User: The target is sulfurtransferase complex subunit TusB from a Xanthomonadales bacterium, and the binder is an antibody Fv.
Target sequence: MDSNLHLVLGSADSFDACRQFVRQGDAVLLADAGVMALAGDLTGFSSEVPLLALHADVAARGLLQRAQTLPVQLVDDAQWAELVTAHTHTLSWK
Starting heavy and light chains: VH: EVQLLESGGGLVQPGGSLRLSCAASGFTFSDYFMSWVRQAPGKGLEWVSTISIDGSLTYDAESVKGRFTISRDNSKNTLYLQMNSLRAEDTAVYYCAKLERYDSDSRVSYWFDPWGQGTLVTVSS VL: QSALTQPRSVSGSPGQSVTISCTGTRSERLVAYSISWYQQHPGKAPKVIIYDASKRPSGVPDRFSGSKSGNTASLTISGLQAEDEADYYCSALARLYSLFGGGTKVTVL

Here is the predicted structure of the unmutated complex.
Amino acid sequence: MDSNLHLVLGSADSFDACRQFVRQGDAVLLADAGVMALAGDLTGFSSEVPLLALHADVAARGLLQRAQTLPVQLVDDAQWAELVTAHTHTLSWK
Amino acid sequence: EVQLLESGGGLVQPGGSLRLSCAASGFTFSDYFMSWVRQAPGKGLEWVSTISIDGSLTYDAESVKGRFTISRDNSKNTLYLQMNSLRAEDTAVYYCAKLERYDSDSRVSYWFDPWGQGTLVTVSS
Amino acid sequence: QSALTQPRSVSGSPGQSVTISCTGTRSERLVAYSISWYQQHPGKAPKVIIYDASKRPSGVPDRFSGSKSGNTASLTISGLQAEDEADYYCSALARLYSLFGGGTKVTVL
């Protein structure tokens, strides 16, 4: 079965668009401006789909303390590379 | 020095209810996500539910969804599990666990540390 | 029932090494999870012995080691001692959704 890594780069609006297409077996990675989704409303996002964000991008935008209150996994570039190889497709959302 | 003490376990009939409590001390309770993990007699560990620091987000295992409700009172340093519609398969030792974290400045990881000693719930007719 | 596969039991003589594997399914990819290992003696609560796949908490002997490669995590106990006889569980955590392996009984012969 195909699995998607959803790479959210653009904004919180890009996350809102992405979440409509997420399925079991997928993962969502927030990066660059996409980490701003952490400042928004995560209500209703599936608890069984990993939600991840690049630690460096979260830190650069002053969101580390907020992220500690949220069920998001903060990852590094090496883990990003592993996530890409672990999924059939990578879909980008700008 | 960090302590988690569960209470409220006991014998209950199928369809009954129980409320478990976990008293926390030795750390700033409101800074940590908290979880319940259970273990049926002779069986392995099964995650039950997790709650965010202010209680605004909760996550439940499929086997208990709709029947169990995790909650917390940060002013009392206490975690709760309201268990309704109990079934024989819910018979287990229930552990309270703190979700510890490690931030390496490039990533964060999580694990359960410490665990309470557990409280036994027996569901039997 | 378990999304993480562990052998049911392993055994070794004092001084030997044993390794316990923990393998995710295709839909449960360990790269997206925080991996940890727990030791449980009979009648006791679990205790973390490895976090972040390979790190030891203070007070855990260095004969316990962990690693992860691809979709498999491993716990190795070198220099096996009688007190290491216990059940061992791997766990994977993603967005607070936590998975446990079925547990491995370590027997010291």
Structures and effects here are computed, not measured: each effect reported rests on an interface score from a structure prediction model, and real binding is unknown. Residues are numbered sequentially along each chain. Take heavy-chain Arg107→Gln + light-chain Tyr97→Asp first. What do the old residues touch, and what happens?

Model: Heavy-chain Arg107, in CDR-H3, packs against target Val75 and Asp76 and forms a salt bridge with that aspartate. Light-chain Tyr97, in CDR-L3, makes only slight contact with target Ser47 and Glu48. The double mutant is predicted to impair binding severely, so the starting design stays the best design so far. Gln107 hydrogen-bonds to target Gln79 instead, and Asp97 keeps a slight contact with Ser47. A likely factor is that neutral glutamine cannot replace the charge pairing with Asp76, though the two edits can't be separated.

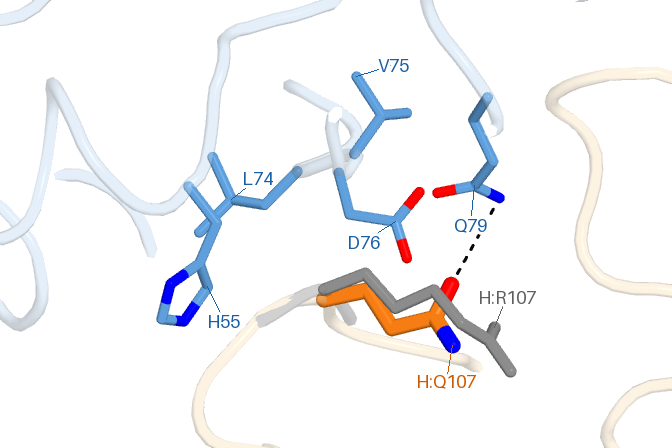
Heavy-chain Arg107→Gln, with the old side chain in gray, the new one in orange and target residues, including Asp76 and Gln79, in blue. The close-ups each come from a single predicted structure, whose polar contacts are dashed; the text goes by what most predictions agree on, which may be fewer bonds.

User: From the same design, what about heavy-chain Ser106→Tyr + light-chain Arg29→Met + light-chain Tyr33→Asn?

Model: Ser106 sits beside Arg107 in CDR-H3 and lightly touches target His55, Val75 and Asp76. Both light-chain residues are in CDR-L1: Arg29 has no lasting target contact, and Tyr33 grazes target Pro50. The calculation strongly disfavors this mutant, and the starting design is kept. The model doesn't place the new side chains reliably, so their contacts can't explain the result or show which edit matters most.

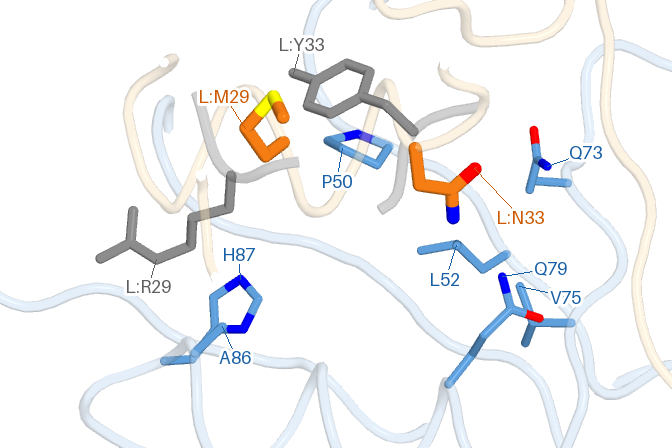
Light-chain Tyr33→Asn and Arg29→Met, laid onto the earlier design's pose, near target residues including Pro50, Ala86 and His87.

User: Now light-chain Tyr33→Leu by itself. Does a greasy side chain suit that spot?

Model: The tyrosine's only target contact is that light touch on Pro50. Even so, this single edit is predicted to impair binding by a large margin, and Tyr33 remains. Leu33 has no lasting contact with the target. Losing the aromatic ring may matter, but so slight a contact doesn't account for so large an effect.

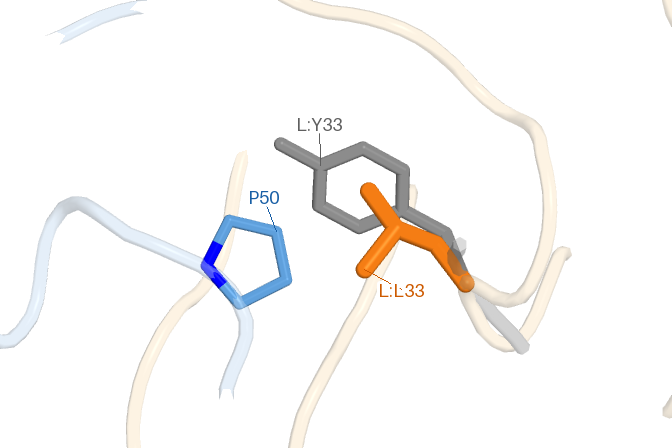
Light-chain Tyr33→Leu beside target Pro50.

User: Back to Arg107, with an aromatic this time: heavy-chain Arg107→Tyr + light-chain Arg29→Asn?

Model: The old Arg107 has its packing on target Val75 and Asp76 and its salt bridge to Asp76; the old Arg29 has no lasting contact. Binding is again predicted to be much weaker, and neither edit is carried forward. Tyr107 still packs on Val75 but no longer engages Asp76, while Asn29 just brushes target Ala86. The missing positive charge probably contributes, although the light-chain edit could also play a part.

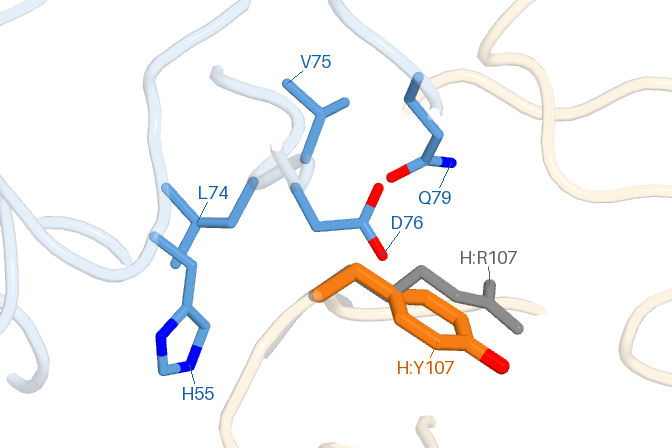
Heavy-chain Arg107→Tyr near target Val75 and Asp76.

User: What does adding one hydroxyl do, in heavy-chain Phe33→Tyr?

Model: Phe33, in CDR-H1, packs on target Thr69, Leu70 and Pro71. The edit is disfavored by the calculation, and heavily, so phenylalanine stays. Tyr33 only skims Gln68, Thr69 and Leu70, and Arg107 loses its packing on Asp76. The added polar group may fit poorly where a purely hydrophobic ring had packed.

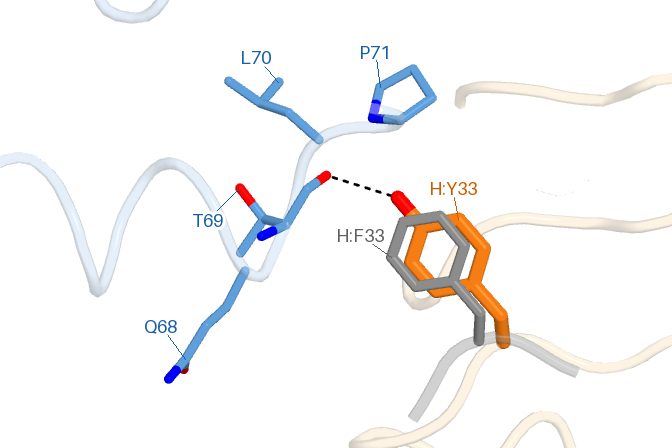
Heavy-chain Phe33→Tyr with target Gln68, Thr69, Leu70 and Pro71.

User: And that same edit in company: heavy-chain Phe33→Tyr + Ser106→Phe + Arg107→Ser?

Model: The three old residues are the Phe33 that packs on Thr69, Leu70 and Pro71, the Ser106 with its light contacts, and the Arg107 that pairs with Asp76. This triple mutant is predicted to bind far less well than the best design so far, which is unchanged. There are gains: Tyr33 hydrogen-bonds to the backbone of target Gln68, and Phe106 packs on Asp76 and pairs with it backbone to backbone. Ser107 keeps only Val75. Elsewhere, heavy-chain Ile53 loses Thr69 and Asp103 loses its hydrogen bond to His55. The new contacts apparently don't make up for the losses, but the edits can't be ranked.

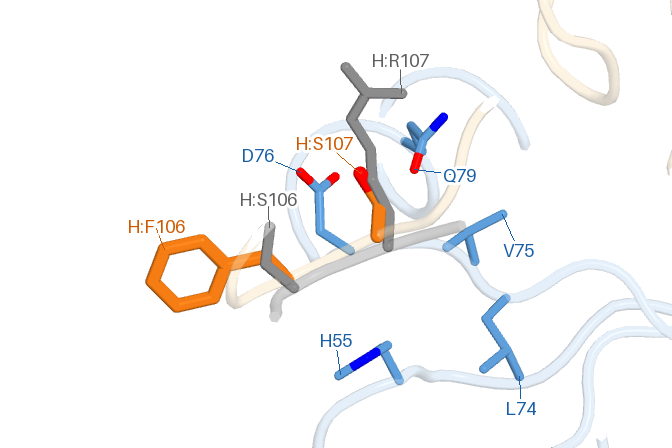
Heavy-chain Arg107→Ser and Ser106→Phe around target His55, Val75 and Asp76.

User: Next is heavy-chain Asp105→Thr + Arg107→Ser + light-chain Leu96→Phe.

Model: Asp105, in CDR-H3, hydrogen-bonds to target His55 through its backbone; Arg107 holds Val75 and Asp76; light-chain Leu96, in CDR-L3, packs on target Pro71. The calculation comes down hard against the combination, and none of it is kept. Thr105 retains the backbone hydrogen bond and Phe96 still packs on Pro71. Ser107, however, has only slight contacts with His55, Leu74 and Gln79, and Asp103 loses its hydrogen bond to His55. Serine's short, uncharged side chain is a plausible weak point, not a proven one.

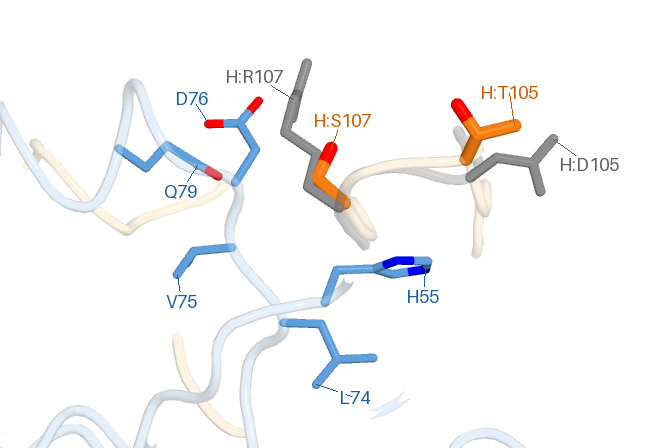
Heavy-chain Arg107→Ser and Asp105→Thr near target His55, Leu74 and Asp76.

User: Then heavy-chain Ile53→Trp + Arg101→Pro + Arg107→Tyr?

Model: Ile53, in CDR-H2, packs on target Thr69. Arg101, in CDR-H3, lightly touches target Gln68, and Arg107 has its usual hold on Val75 and Asp76. A large loss of binding is predicted, leaving the starting design in place. Trp53 still packs on Thr69, Pro101 has no lasting contact, and Tyr107 reaches only Val75. Loss of arginine's charge next to Asp76 may again contribute, alongside the other two edits.

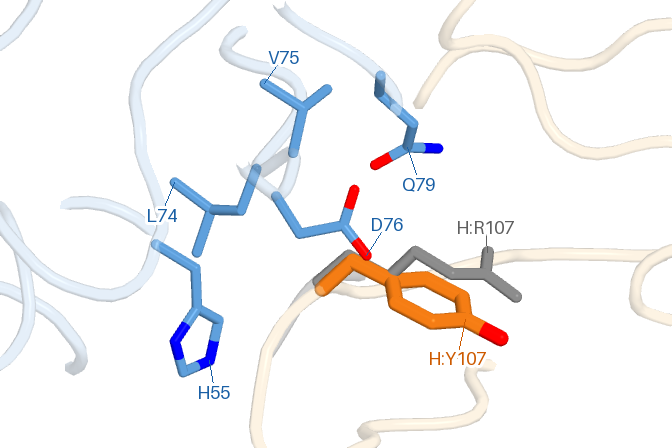
Heavy-chain Arg107→Tyr with target Val75, Asp76 and Gln79.

User: Heavy-chain Tyr59→Asn swaps a big ring for a small polar group. What does the tyrosine do there?

Model: Tyr59, in CDR-H2, packs on target Ser47 and Pro71. Replacing it is predicted to improve binding, and the Asn59 mutant becomes the best design so far. Asn59 packs on Ser47 and hydrogen-bonds to it, giving up Pro71. A compact polar side chain probably suits this serine, even though Asp103 loses its hydrogen bond to His55 in the same model.

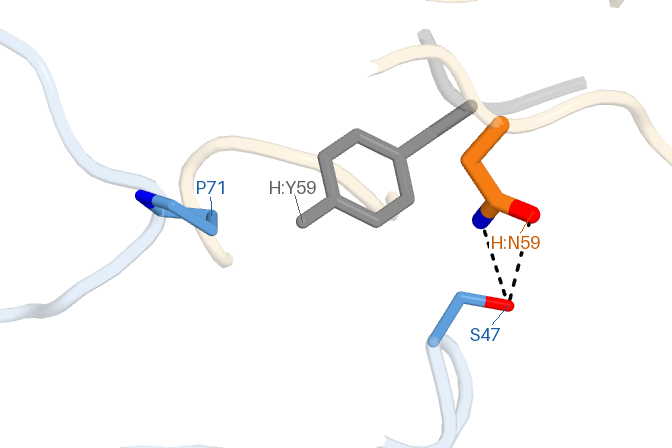
Heavy-chain Tyr59→Asn beside target Ser47 and Pro71.

User: With Asn59 in place, try heavy-chain Ile53→Arg + Leu57→Ala + light-chain Leu96→Phe.

Model: Ile53 packs on target Thr69, while Leu57, also in CDR-H2, and light-chain Leu96 both pack on Pro71. The mutant is strongly disfavored by the calculation, so the Asn59 design stands. Arg53 hydrogen-bonds to Gln68, Ala57 has no lasting contact, and Phe96 packs on Leu70 as well as Pro71. Phe33 also loses Leu70. Trimming leucine to alanine likely sacrifices hydrophobic contact, but its share of the effect is unknown.

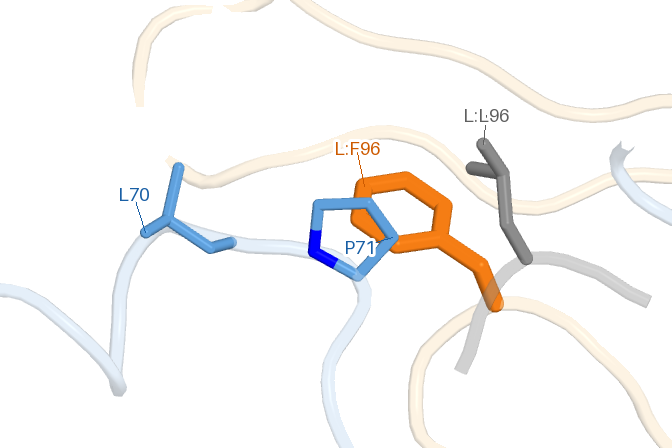
Light-chain Leu96→Phe against target Leu70 and Pro71.

User: How about heavy-chain Asn59→Pro + light-chain Val31→Ala + Ser34→Gly?

Model: Asn59 is the residue bonded to target Ser47. In CDR-L1, Val31 packs on target Glu82 and Leu83, and Ser34 lightly touches Gln73. Together these edits are predicted to impair binding greatly, and all three old residues remain. Ala31 keeps both of its neighbors, whereas Pro59 and Gly34 have no lasting target contact. Proline's side chain cannot replace asparagine's polar contact with Ser47, which may explain part of the drop.

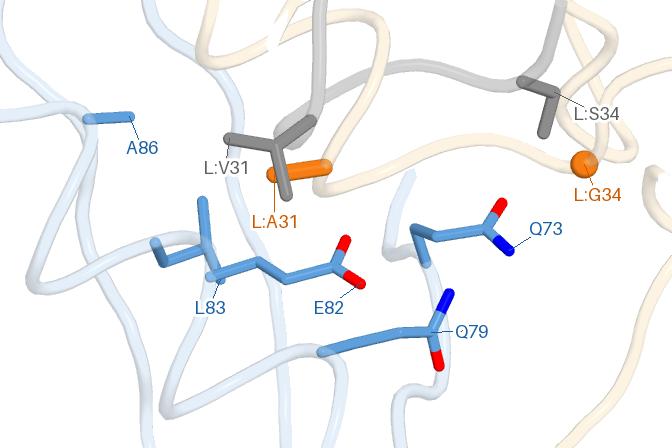
Light-chain Val31→Ala and Ser34→Gly near target Gln73, Glu82 and Leu83.

User: Heavy-chain Phe33→Leu keeps the site hydrophobic but drops the ring. Is that enough?

Model: The phenylalanine still packs on target Thr69, Leu70 and Pro71 in the Asn59 design. Leucine is not enough here: the single edit is predicted to weaken binding markedly, and Phe33 is kept. Leu33 has no lasting contact with the target, and light-chain Arg29 loses its packing on His87. The smaller, non-aromatic side chain probably can't fill phenylalanine's role.

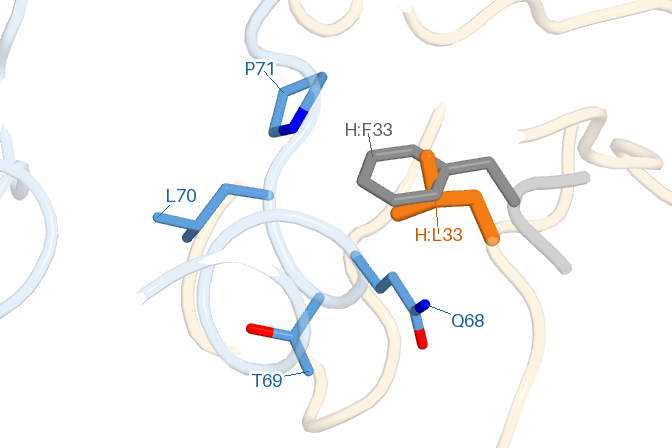
Heavy-chain Phe33→Leu with target Thr69, Leu70 and Pro71.

User: Now some conservative swaps: heavy-chain Ser104→Thr + Asp105→Asn + light-chain Leu93→Val.

Model: Ser104 lightly touches target His55, Asp105 bonds to His55 through its backbone, and light-chain Leu93 grazes Gln73. The calculation sees essentially no difference, so the edits are not carried forward. Asp103 regains its hydrogen bond to His55, but Asn105 only touches that histidine, Thr104 has no lasting contact, and light-chain Tyr33 loses its packing on Pro50. Gains and losses may roughly cancel.

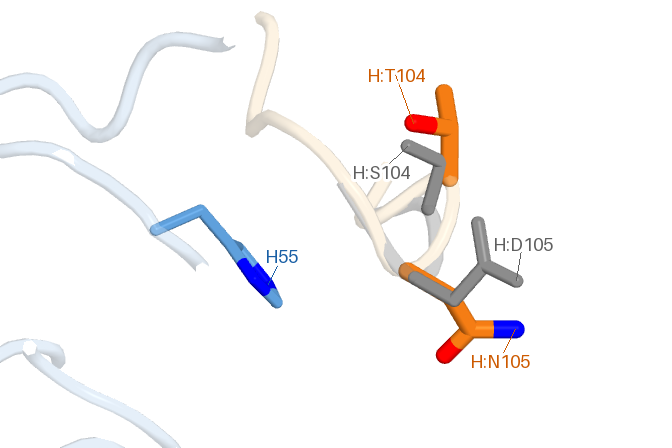
Heavy-chain Asp105→Asn and Ser104→Thr around target His55.

User: Still from the Asn59 design: heavy-chain Asp103→Tyr + Val108→Gln?

Model: Asp103 has no lasting target contact in this design. Val108 packs on target Leu74 and pairs with it backbone to backbone. The pair of edits is favored by the calculation, and both join Asn59 in the best design so far. Tyr103 packs on Gln68. Gln108 keeps the pairing and packing on Leu74, and its side chain adds a hydrogen bond to Leu74's backbone. Extra polar contact at 108 and a larger surface at 103 could both help; their shares are unresolved.

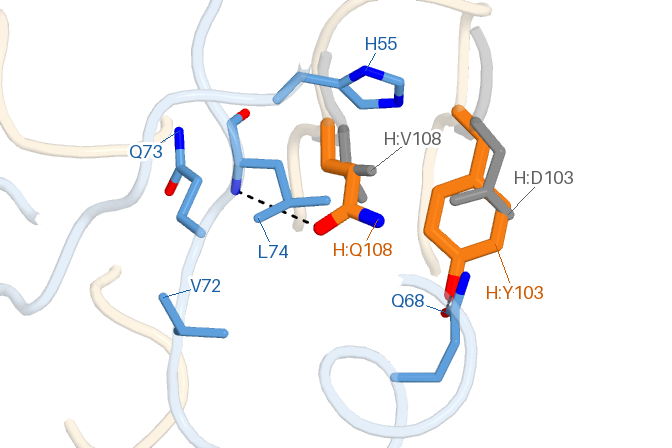
Heavy-chain Val108→Gln and Asp103→Tyr near target His55, Gln68 and Leu74.

User: On that new background, what about heavy-chain Tyr110→Glu?

Model: Tyr110, late in CDR-H3, packs on target Gln73. This edit alone is predicted to impair binding drastically, and the tyrosine stays. Glu110 has no lasting target contact, and Phe33 loses its packing on Leu70 and Pro71. Exchanging an aromatic ring for a charged side chain probably disturbs more than the one contact with Gln73.

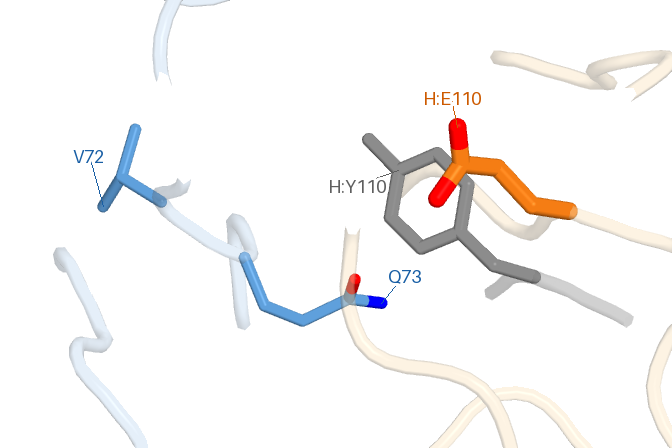
Heavy-chain Tyr110→Glu beside target Val72 and Gln73.

User: And heavy-chain Asp105→Gly + Ser106→Arg + light-chain Arg95→Ile?

Model: Asp105 makes its backbone hydrogen bond to target His55, and Ser106 pairs through its backbone with Asp76. Light-chain Arg95, in CDR-L3, packs on Pro71 and hydrogen-bonds to the backbone of Ala67, Gln68 and Leu70. The triple mutant is predicted to improve binding and becomes the best design so far. Gly105 keeps the bond to His55, Arg106 makes only slight contacts, and Ile95 packs on Pro71, Val72 and Gln73. Tyr103 shifts from Gln68 to His55, where it packs and hydrogen-bonds. Hydrophobic isoleucine probably suits Pro71 and Val72, but no single edit can take the credit.

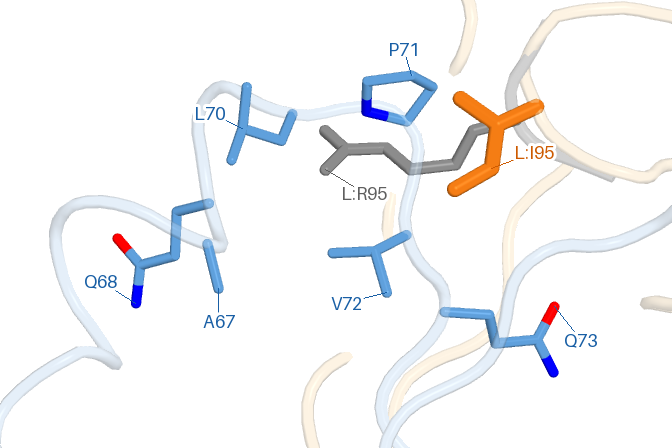
Light-chain Arg95→Ile near target residues including Gln68, Pro71 and Val72.

User: Which design is best overall, then?

Model: It is this last mutant, which carries heavy-chain Tyr59→Asn + Asp103→Tyr + Asp105→Gly + Ser106→Arg + Val108→Gln and light-chain Arg95→Ile. The calculation favors it over the starting design by a large margin.
Final heavy and light chains: VH: EVQLLESGGGLVQPGGSLRLSCAASGFTFSDYFMSWVRQAPGKGLEWVSTISIDGSLTNDAESVKGRFTISRDNSKNTLYLQMNSLRAEDTAVYYCAKLERYYSGRRQSYWFDPWGQGTLVTVSS VL: QSALTQPRSVSGSPGQSVTISCTGTRSERLVAYSISWYQQHPGKAPKVIIYDASKRPSGVPDRFSGSKSGNTASLTISGLQAEDEADYYCSALAILYSLFGGGTKVTVL

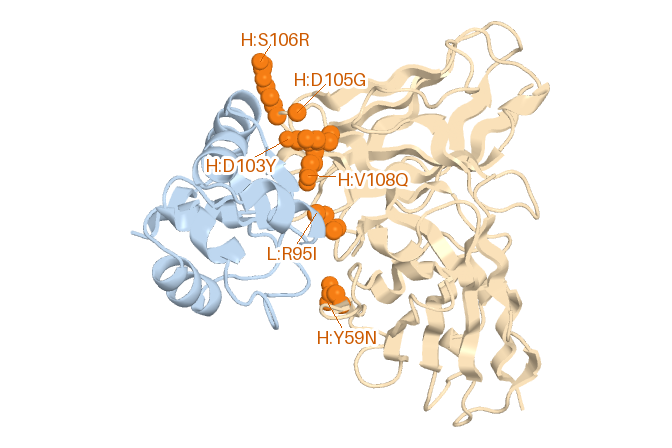
The whole final complex, with the target in pale blue, the binder in pale orange and the side chains that differ from the start as orange spheres.

User: So what does this target want from a binder?

Model: The predictions favor a hydrophobic center around target Thr69, Leu70 and Pro71. Heavy-chain Phe33 is the clearest case: tyrosine and leucine each fail there alone, so the site seems to want an aromatic ring without a hydroxyl. Nearby, heavy-chain Ile53 and Leu57 and light-chain Ile95 and Leu96 supply hydrophobic contact in the final model. Replacements at 53, 57 and 96 fare badly only within groups, so those positions are less certain.

Along target Gln73 to Asp76, CDR-H3 works through both backbone and side chains. Keeping heavy-chain Arg107 near Asp76 looks prudent: glutamine, tyrosine and serine all appear in strongly disfavored mutants, though never alone. Gln108 suits the stretch around Leu74, and Tyr103 can engage His55, but each arrives with other edits. Heavy-chain Tyr110 is worth keeping, since glutamate alone is costly, even though the final model shows no steady contact for the tyrosine.

At heavy-chain 59, asparagine is favored over tyrosine in a clean comparison, while proline appears only in a disfavored group. Asn59's contact with Ser47 isn't retained as a main contact in the final model, so that explanation remains tentative. On the light chain, keep Tyr33 by Pro50: leucine alone is strongly disfavored. Arg29, Val31 and Ser34 add contacts around the target's first residues, Glu82, Leu83 and Gln73, but their individual value is untested.

Overall, the predictions advise against altering the ring at heavy-chain 33, putting an acid at heavy-chain 110, or giving up the positive charge facing Asp76.